Mutating a minibinder against a Corallococcus TetR/AcrR family regulator

The starting design is a helical minibinder of 75 residues, and the model cannot place it on the target with any confidence. The target is a TetR/AcrR family transcriptional regulator from Corallococcus, possibly a single domain of it. All structures and binding changes described here are computed predictions, not experimental observations.

Target sequence: MVRSSTTPRSRVTSPSEQAGESPRERLVAGLAKAIVELGYARLTIADIVRHAHVSKRTFYEHFEDKDACLLALYAAQSARLLSEIQAAIQHAPPGEMRASIGAAVYLSSLQSRPGLVRTLLVEILHVGPKGFELRRQVMRSFAELMRREFDAAGTGATLSPAIAMALVGGINELILEAVEEDRVDRLSELAGPVAAFVRGLLEARPPAK

Starting binder sequence: MMSEASKKLKKEYEKLKKKGEDNIVTLAQVFGIYLQAKKQGNKELAKMALKYIKKLAKKNKQNKEFVKIVFKLIK

In silico complex, binder last:
Amino acid sequence: MVRSSTTPRSRVTSPSEQAGESPRERLVAGLAKAIVELGYARLTIADIVRHAHVSKRTFYEHFEDKDACLLALYAAQSARLLSEIQAAIQHAPPGEMRASIGAAVYLSSLQSRPGLVRTLLVEILHVGPKGFELRRQVMRSFAELMRREFDAAGTGATLSPAIAMALVGGINELILEAVEEDRVDRLSELAGPVAAFVRGLLEARPPAK
Amino acid sequence: MMSEASKKLKKEYEKLKKKGEDNIVTLAQVFGIYLQAKKQGNKELAKMALKYIKKLAKKNKQNKEFVKIVFKLIK
């Protein structure tokens, strides 16, 4: 006798995925709320589960410690941001227009969550090797989005993977500087300079091979 | 008057409008639709999208630099 639990829900993305209703998703969101309330250094597992409306036991079923939960939060926020940029540029012409829109959406989305951005940019570096690797993977995802979506029609002016990664790294350093200078509430002011930088490289013509 | 691509673009516009979100991502998406409608020669959709962009920009005043970029790129 087969049935019941599988057939009606196998076809589409589950409602819990869209609603953020799985216990794991609630824990990750709970951490985000706890960070805003208390700051990462002071918050405890109890603070996370209080915001998530689950038990500490449920927390430990999914995560070894708060740093493991931070890795999940970083990945989720990065995926959300990447998706937001893709949605924002999908109808714009490639090249200059996508660079301008992409930069603006990227920086404005970060600016809208200043406490969380400060924590994620700083604390991910303190998680150790797993944090460093996740951060690099995320940076490569943004670099690949730039290479794939911003190059107009695949001209000989394509960004190499190394150049795209250097652009993402430079933008990330500007954001870190803004965090250090307590200017996260003004990140969107970088949108013009960042867009101009990206546009300049997209328009440059390297020597023919 | 409307090509298949223009019908698809209008359908996406209507989805965004029905969803009713007023965040910066929605503003950027409607701006992208405006640009594509202009490229397609769909003057009616471009006019509707531009009107909606102006409404959404008012709701996103805290993002002054993004709003400036959007209006700089409208030609």
């Amino acid at each position: 006798m087969v049935r019941s639990s599988t057939t009606p829900r196998s076809r589409v993305t589950s409602p819990s995925e869209q609603a953020g209703e799985s216990p794991r998703e609630r824990l990750v969101a709970g951490l985000a709320k706890a960070i805003v309330e208390l700051g990462y250094a002071r918050l405890t597992i109890a603070d996370i589960v209080r915001h998530a409306h689950v038990s500490k036991r449920t927390f430990y079923e999914h995560f070894e410690d708060k740093d493991a939960c931070l890795l999940a939060l970083y990945a989720a926020q990065s995926a959300r941001l990447l998706s937001e940029i893709q949605a924002a540029i999908q109808h714009a012409p490639p090249g200059e227009m996508r660079a301008s829109i992409g930069a603006a959406v990227y920086l404005s989305s970060l600016q809208s969550r200043p406490g969380l951005v400060r924590t994620l940019l700083v604390e991910i570096l303190h998680v150790g090797p797993k944090g460093f690797e996740l951060r690099r993977q995320v940076m490569r995802s943004f670099a690949e989005l730039m290479r794939r979506e911003f190059d107009a029609a695949g001209t000989g002016a394509t960004l190499s993977p190394a150049i795209a990664m250097a652009l993402v790294g430079g933008i990330n350093e500007l954001i870190l500087e803004a965090v250090e200078e307590d200017r996260v509430d003004r990140l969107s002011e970088l949108a013009g300079p960042v867009a101009a930088f990206v546009r300049g490289l997209l328009e440059a013509r390297p020597p023919a091979k | 008057m409307m090509s298949e691509a223009s019908k698809k673009l209008k359908k996406e516009y209507e989805k965004l409008k029905k969803k009713g979100e007023d965040n910066i991502v929605t503003l950027a998406q409607v701006f992208g639709i405006y640009l594509q409608a202009k490229k397609q020669g769909n003057k009616e959709l471009a006019k509707m999208a531009l009107k909606y962009i102006k409404k959404l920009a008012k709701k996103n005043k805290q993002n002054k630099e993004f709003v400036k970029i959007v209006f700089k790129l409208i030609k």

The first mutant is Gly32His, in helix 2 of the binder, and it is inferior to the starting design by the score. It puts a bulky, polar ring where there was no side chain. Neither version has a reliable placement, so contacts cannot explain the difference, and Gly32 stays.

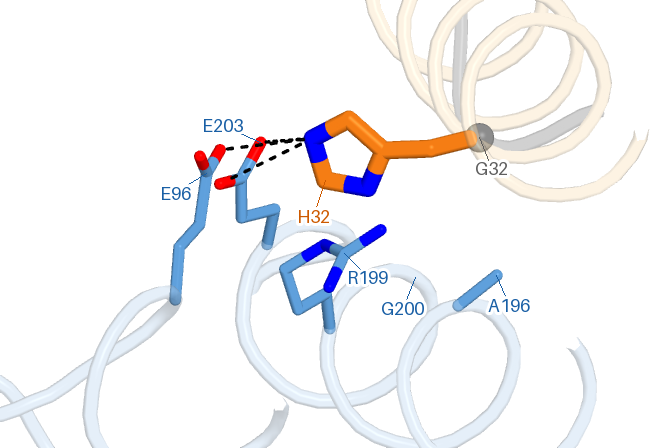
Gly32His near target Glu96, Arg199 and Glu203, with the old binder laid onto the new pose; in the close-ups the old side chain is gray, the new one orange and target residues blue. Throughout, dashed lines are the polar contacts of just the one model drawn; the discussion ignores those that don't recur across predictions.

Gln36Met+Leu73Ile changes binder helices 2 and 4, and predicted binding is stronger. The binder now has a defined position, with Met36 against Pro93 in a target loop and Ile73 against target Met97. Methionine replaces a polar amide with a flexible, nonpolar chain that plausibly suits a proline ring, while isoleucine keeps leucine's size but branches nearer the backbone. Neither can take the credit alone. Both are carried forward in the best design so far.

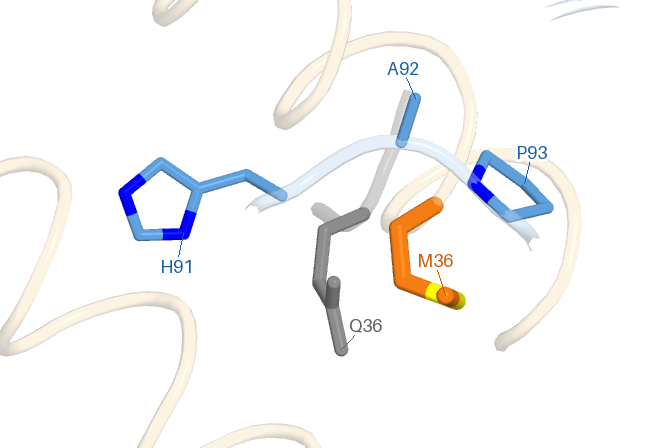
Gln36Met beside target His91, Ala92 and Pro93.

For Glu65Tyr, in helix 4, the predicted effect is negative. Glu65 lies against target Ser188 and Glu189, and with tyrosine the binder's placement becomes uncertain. Removing an acid from beside another acid might look helpful, but a large, rigid ring may fit this polar patch less well than a flexible glutamate.

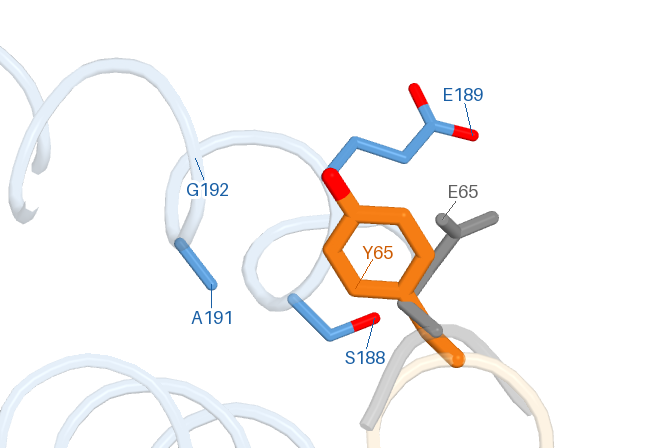
Glu65Tyr, laid onto the earlier design's pose, with target Ser188 and Glu189.

Val25Glu+Ala28Met, both in helix 2, gives much weaker predicted binding. Val25 rests against target Glu84 and Ala28 against target Ala88, whereas the mutant has no dependable docking. Glu25 could be repelled by Glu84, and Met28 could crowd a spot that holds only a methyl group. The pair does not separate these possibilities.

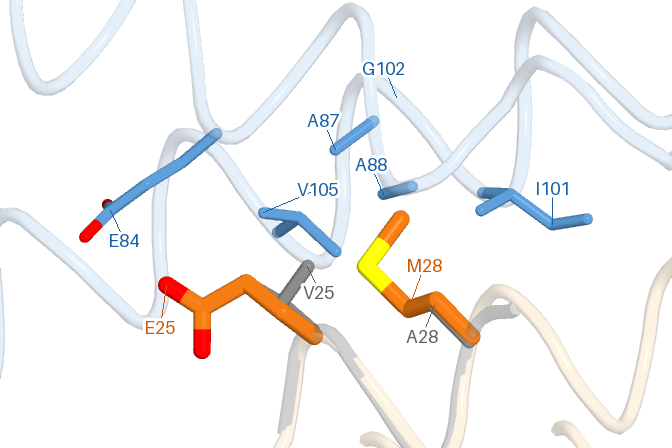
Val25Glu+Ala28Met, laid onto the earlier design's pose, with target Glu84, Ala88 and Ile101.

Ile33Tyr+Lys39Met, also in helix 2, is inferior by the score. The original residues meet the target loop, Ile33 at His91 and Lys39 at Pro93, and the model cannot settle the mutant there. Either the added bulk at 33 or the lost charge at 39 could be responsible.

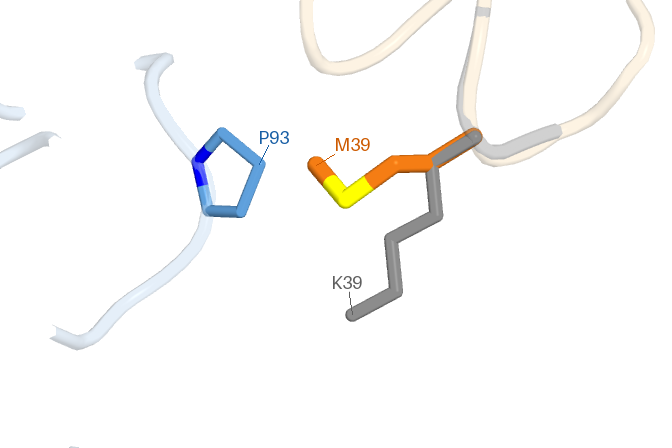
Lys39Met, laid onto the earlier design's pose, beside target Pro93.

Lys39Phe on its own has a strongly negative predicted effect. Aromatic rings often stack well on proline, yet replacing the lysine that touches target Pro93 leaves the complex poorly defined. This position may need a flexible chain with a charged tip that can stay in water.

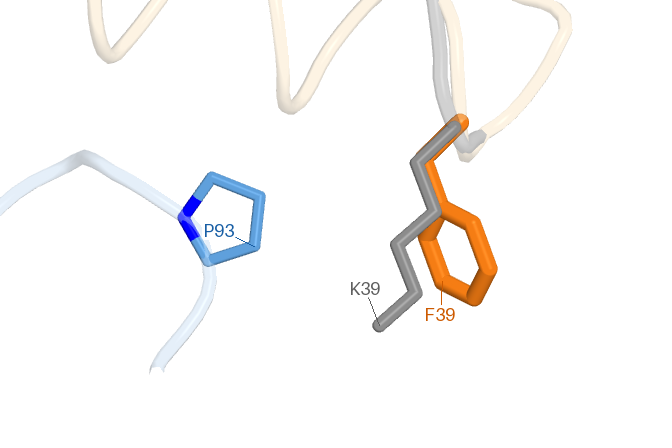
Lys39Phe, laid onto the earlier design's pose, beside target Pro93.

With Val25Tyr+Ile33Leu, predicted binding is far weaker. Val25 had been touching target Glu84 and Ile33 target His91, but no trustworthy arrangement emerges for the mutant. Tyrosine is the larger change and may not fit, although leucine also gives up isoleucine's branching near the backbone, so the cause is open.

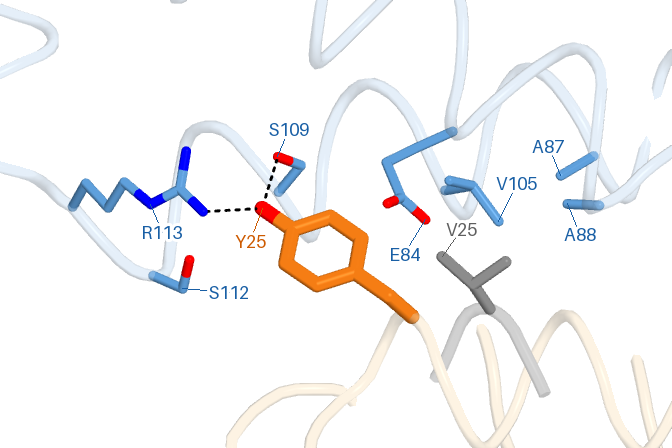
Val25Tyr with target Glu84, Ala87, Ala88 and Val105.

Val25His tests position 25 alone, and it is greatly inferior by the score. Histidine could in principle hydrogen bond to target Glu84, which the valine touches, but the binder instead loses its defined position. A compact, nonpolar side chain seems to suit this stretch of target helix better than a polar ring.

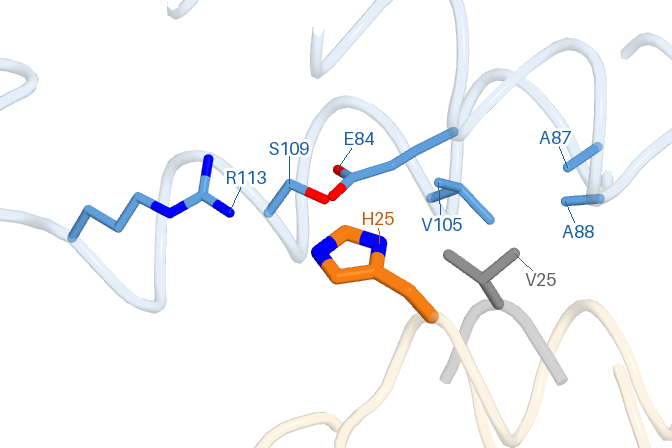
Val25His with target Glu84, Ala87, Ala88 and Val105.

The predicted effect of Val25Ile+Met36Gln is strongly negative. Val25 at target Glu84 and Met36 at target Pro93 give way to a complex that the model is unsure of. Isoleucine adds just one carbon, while glutamine restores the polar residue of the starting design. The result is consistent with a useful Met36, a tight fit at 25, or both.

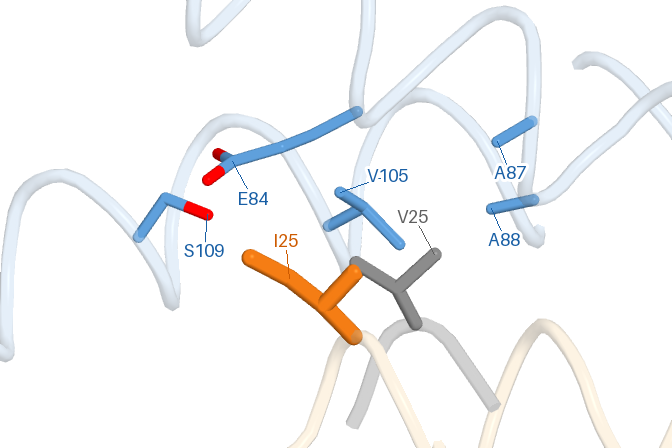
Val25Ile with target Glu84, Ala87, Ala88 and Val105.

Glu65Asp makes predicted binding weaker. Aspartate keeps the charge of the glutamate that lies by target Ser188 and Glu189, yet the docking becomes unreliable. Since tyrosine also does worse, glutamate's combination of reach and flexibility may matter, and charge alone appears insufficient. Aspartate is also less favorable in a helix.

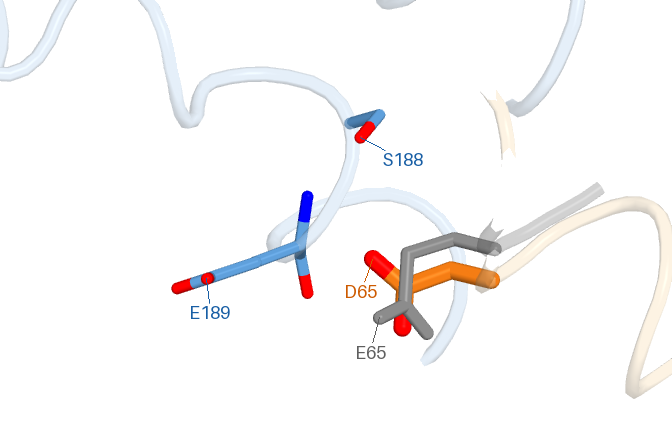
Glu65Asp beside target Ser188 and Glu189.

Lys39Asn is far inferior by the score. The long lysine chain reaches target Pro93, and with the short, neutral asparagine the binder has no clear placement. Polarity alone seems not to be enough. All three replacements at 39 remove the positive charge, which may be their shared problem, though the single contact does not establish this.

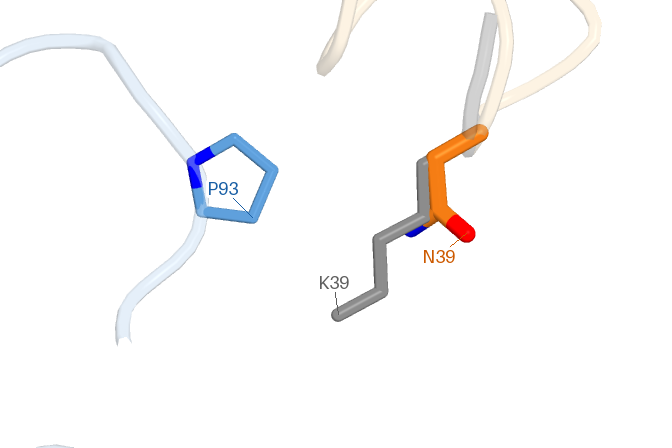
Lys39Asn, laid onto the earlier design's pose, beside target Pro93.

Leu35Ala, in helix 2, gives much stronger predicted binding. Alanine touches target Pro93 and Met97 just as leucine did, but the binder shifts. Binder Gln29 now meets target Ala88, Phe66 meets target Val105, and Glu65 hydrogen bonds to target Gln111. In exchange, binder Phe31 leaves target Ile101, Asn63 loses its hydrogen bond to target Ser108, and Glu65 no longer nestles against target Ser188.

The likely explanation is that leucine was propping the binder in a less favorable position, and that a methyl group keeps the nonpolar contact while letting the helices settle. Ala35 joins Met36 and Ile73 in the best design so far.

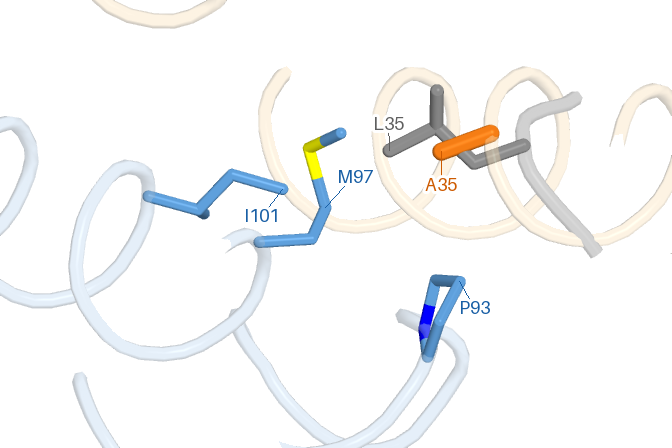
Leu35Ala with target Pro93, Met97 and Ile101.

For Ile33Arg+Ala35Leu the predicted effect is heavily negative. Ile33 had rested on target His91 and Ala35 on target Pro93 and Met97, and the mutant cannot be positioned reliably. Restoring leucine undoes the preceding gain, but the earlier Leu35 design did dock, and it differs from this mutant only at 33. That suggests a long, charged arginine is itself a poor partner for His91.

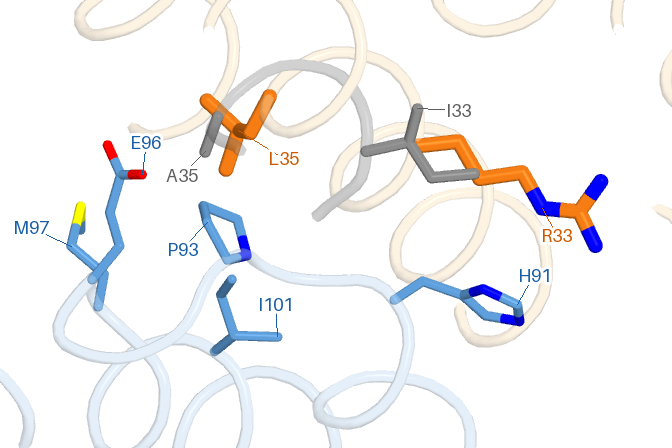
Ile33Arg+Ala35Leu with target His91, Pro93, Met97 and Ile101.

Ala28Gly, in helix 2, is superior by the score. Alanine sat against target Ala88, whereas glycine only grazes Ala88 and Ile101. The gains appear nearby: the backbone of binder Gln29 hydrogen bonds to the backbone of Ala88, and binder Phe31 regains target Ile101. Glycine usually costs a helix some stability, but removing the methyl group may let the two backbones approach more closely. Gly28 is carried forward.

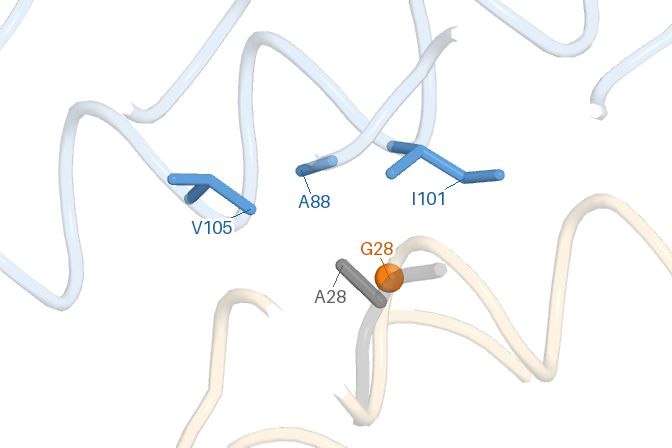
Ala28Gly with target Ala88, Ile101 and Val105.

Ile74Tyr, near the end of helix 4, leaves predicted binding essentially unchanged. Tyrosine keeps isoleucine's contact with target Met97, adds target Glu96, and makes a hydrogen bond involving backbone with target Ser100. Elsewhere, binder Ile24, Phe31 and Ile69 pick up target Val105, Met97 and Ala104 respectively, while Lys39 loses target Pro93 and Ile73 loses target Ala191. The gains and losses may simply cancel, and Ile74 is retained.

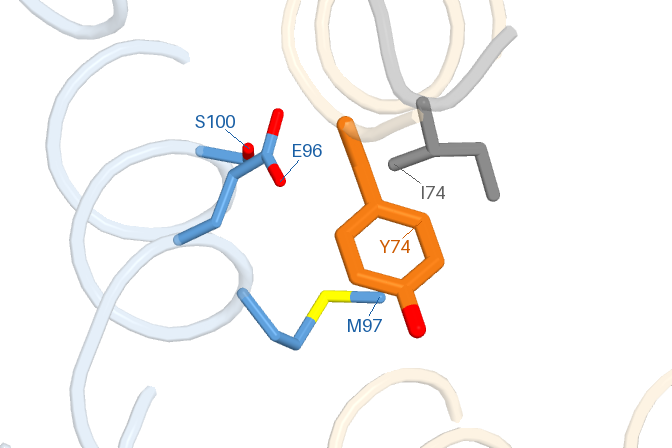
Ile74Tyr with target Glu96, Met97 and Ser100.

The predicted effect of Phe66Met, in helix 4, is about neutral. Both side chains cover target Ala104 and Val105, which suggests that this patch needs nonpolar bulk but not necessarily a ring. Binder Ile24 moves from target Ser108 to Val105, Gln62 reaches Ser108, and Gln29 hydrogen bonds to target Gln90. Binder Val25 loses target Ala88, and Lys39 again leaves Pro93 at no net cost, so that contact probably does not fully explain the preference for lysine. Phe66 stays.

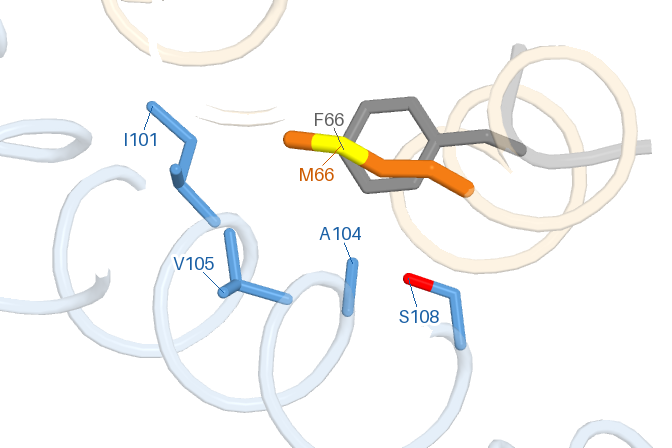
Phe66Met with target Ile101, Ala104, Val105 and Ser108.

Ala35Asp+Gln62Pro, in helices 2 and 4, makes predicted binding far weaker. Ala35 was tucked against target Pro93 and Met97, while Gln62 only brushed target Ser108 and Ser112. The mutant has no credible docking. Aspartate would put a charge against nonpolar groups, and proline, which lacks a backbone amide hydrogen, could distort helix 4. Either might be enough.

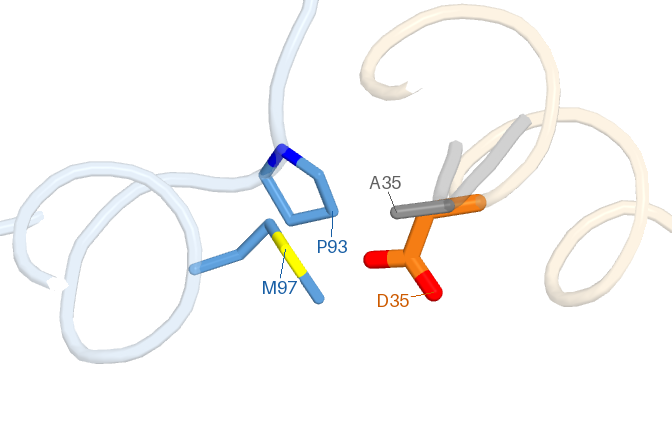
Ala35Asp, laid onto the earlier design's pose, with target Pro93 and Met97.

The best design overall is Ala28Gly+Leu35Ala+Gln36Met+Leu73Ile. It is far superior to the start by the score, and its interface is predicted with confidence.

Final binder sequence: MMSEASKKLKKEYEKLKKKGEDNIVTLGQVFGIYAMAKKQGNKELAKMALKYIKKLAKKNKQNKEFVKIVFKIIK

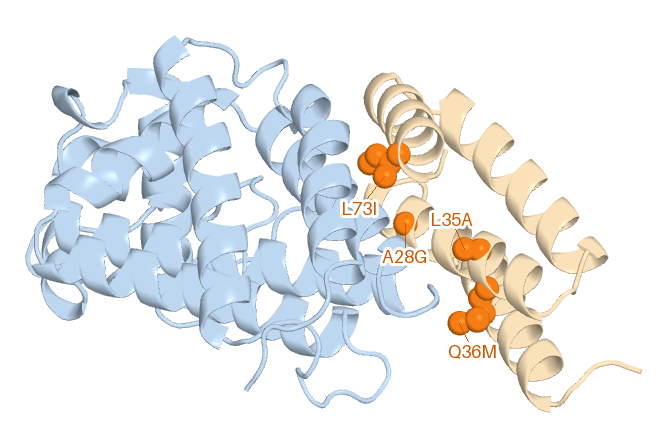
The whole final complex, with the target pale blue, the binder pale orange and the side chains that differ from the start as orange spheres.

The predictions favor a close, mostly nonpolar fit made by binder helices 2 and 4. Along helix 2, they favor a compact valine at 25 against target Glu84, Ala87 and Ala88, glycine at 28, and alanine at 35 against target Pro93 and Met97. Gln29 supplies hydrogen bonds to the backbone of target Ala87 and Ala88, and Phe31 covers target Ile101. The target loop is met by Ile33 at His91 and by Met36 and Lys39 at Pro93, with lysine preferred over each replacement tried.

Along helix 4, the model prefers glutamate at 65, where it hydrogen bonds to target Gln111 and Ser188. Nonpolar bulk suits the rest: phenylalanine or methionine at 66 over target Ala104 and Val105, isoleucine or tyrosine at 74 on target Met97, and Ile73 against target Ser100, Ala191 and Gly192. The support for Met36 and Ile73 comes only from paired mutations.

The predictions argue against rings at 25, 32, 39 and 65, shorter side chains at 39 and 65, arginine at 33, and extra bulk at 28 and 35. Aspartate at 35 and proline at 62 are disfavored as a pair. Where helix 2 comes closest to the target, the model favors small residues that appear to leave room for their neighbors to make contact.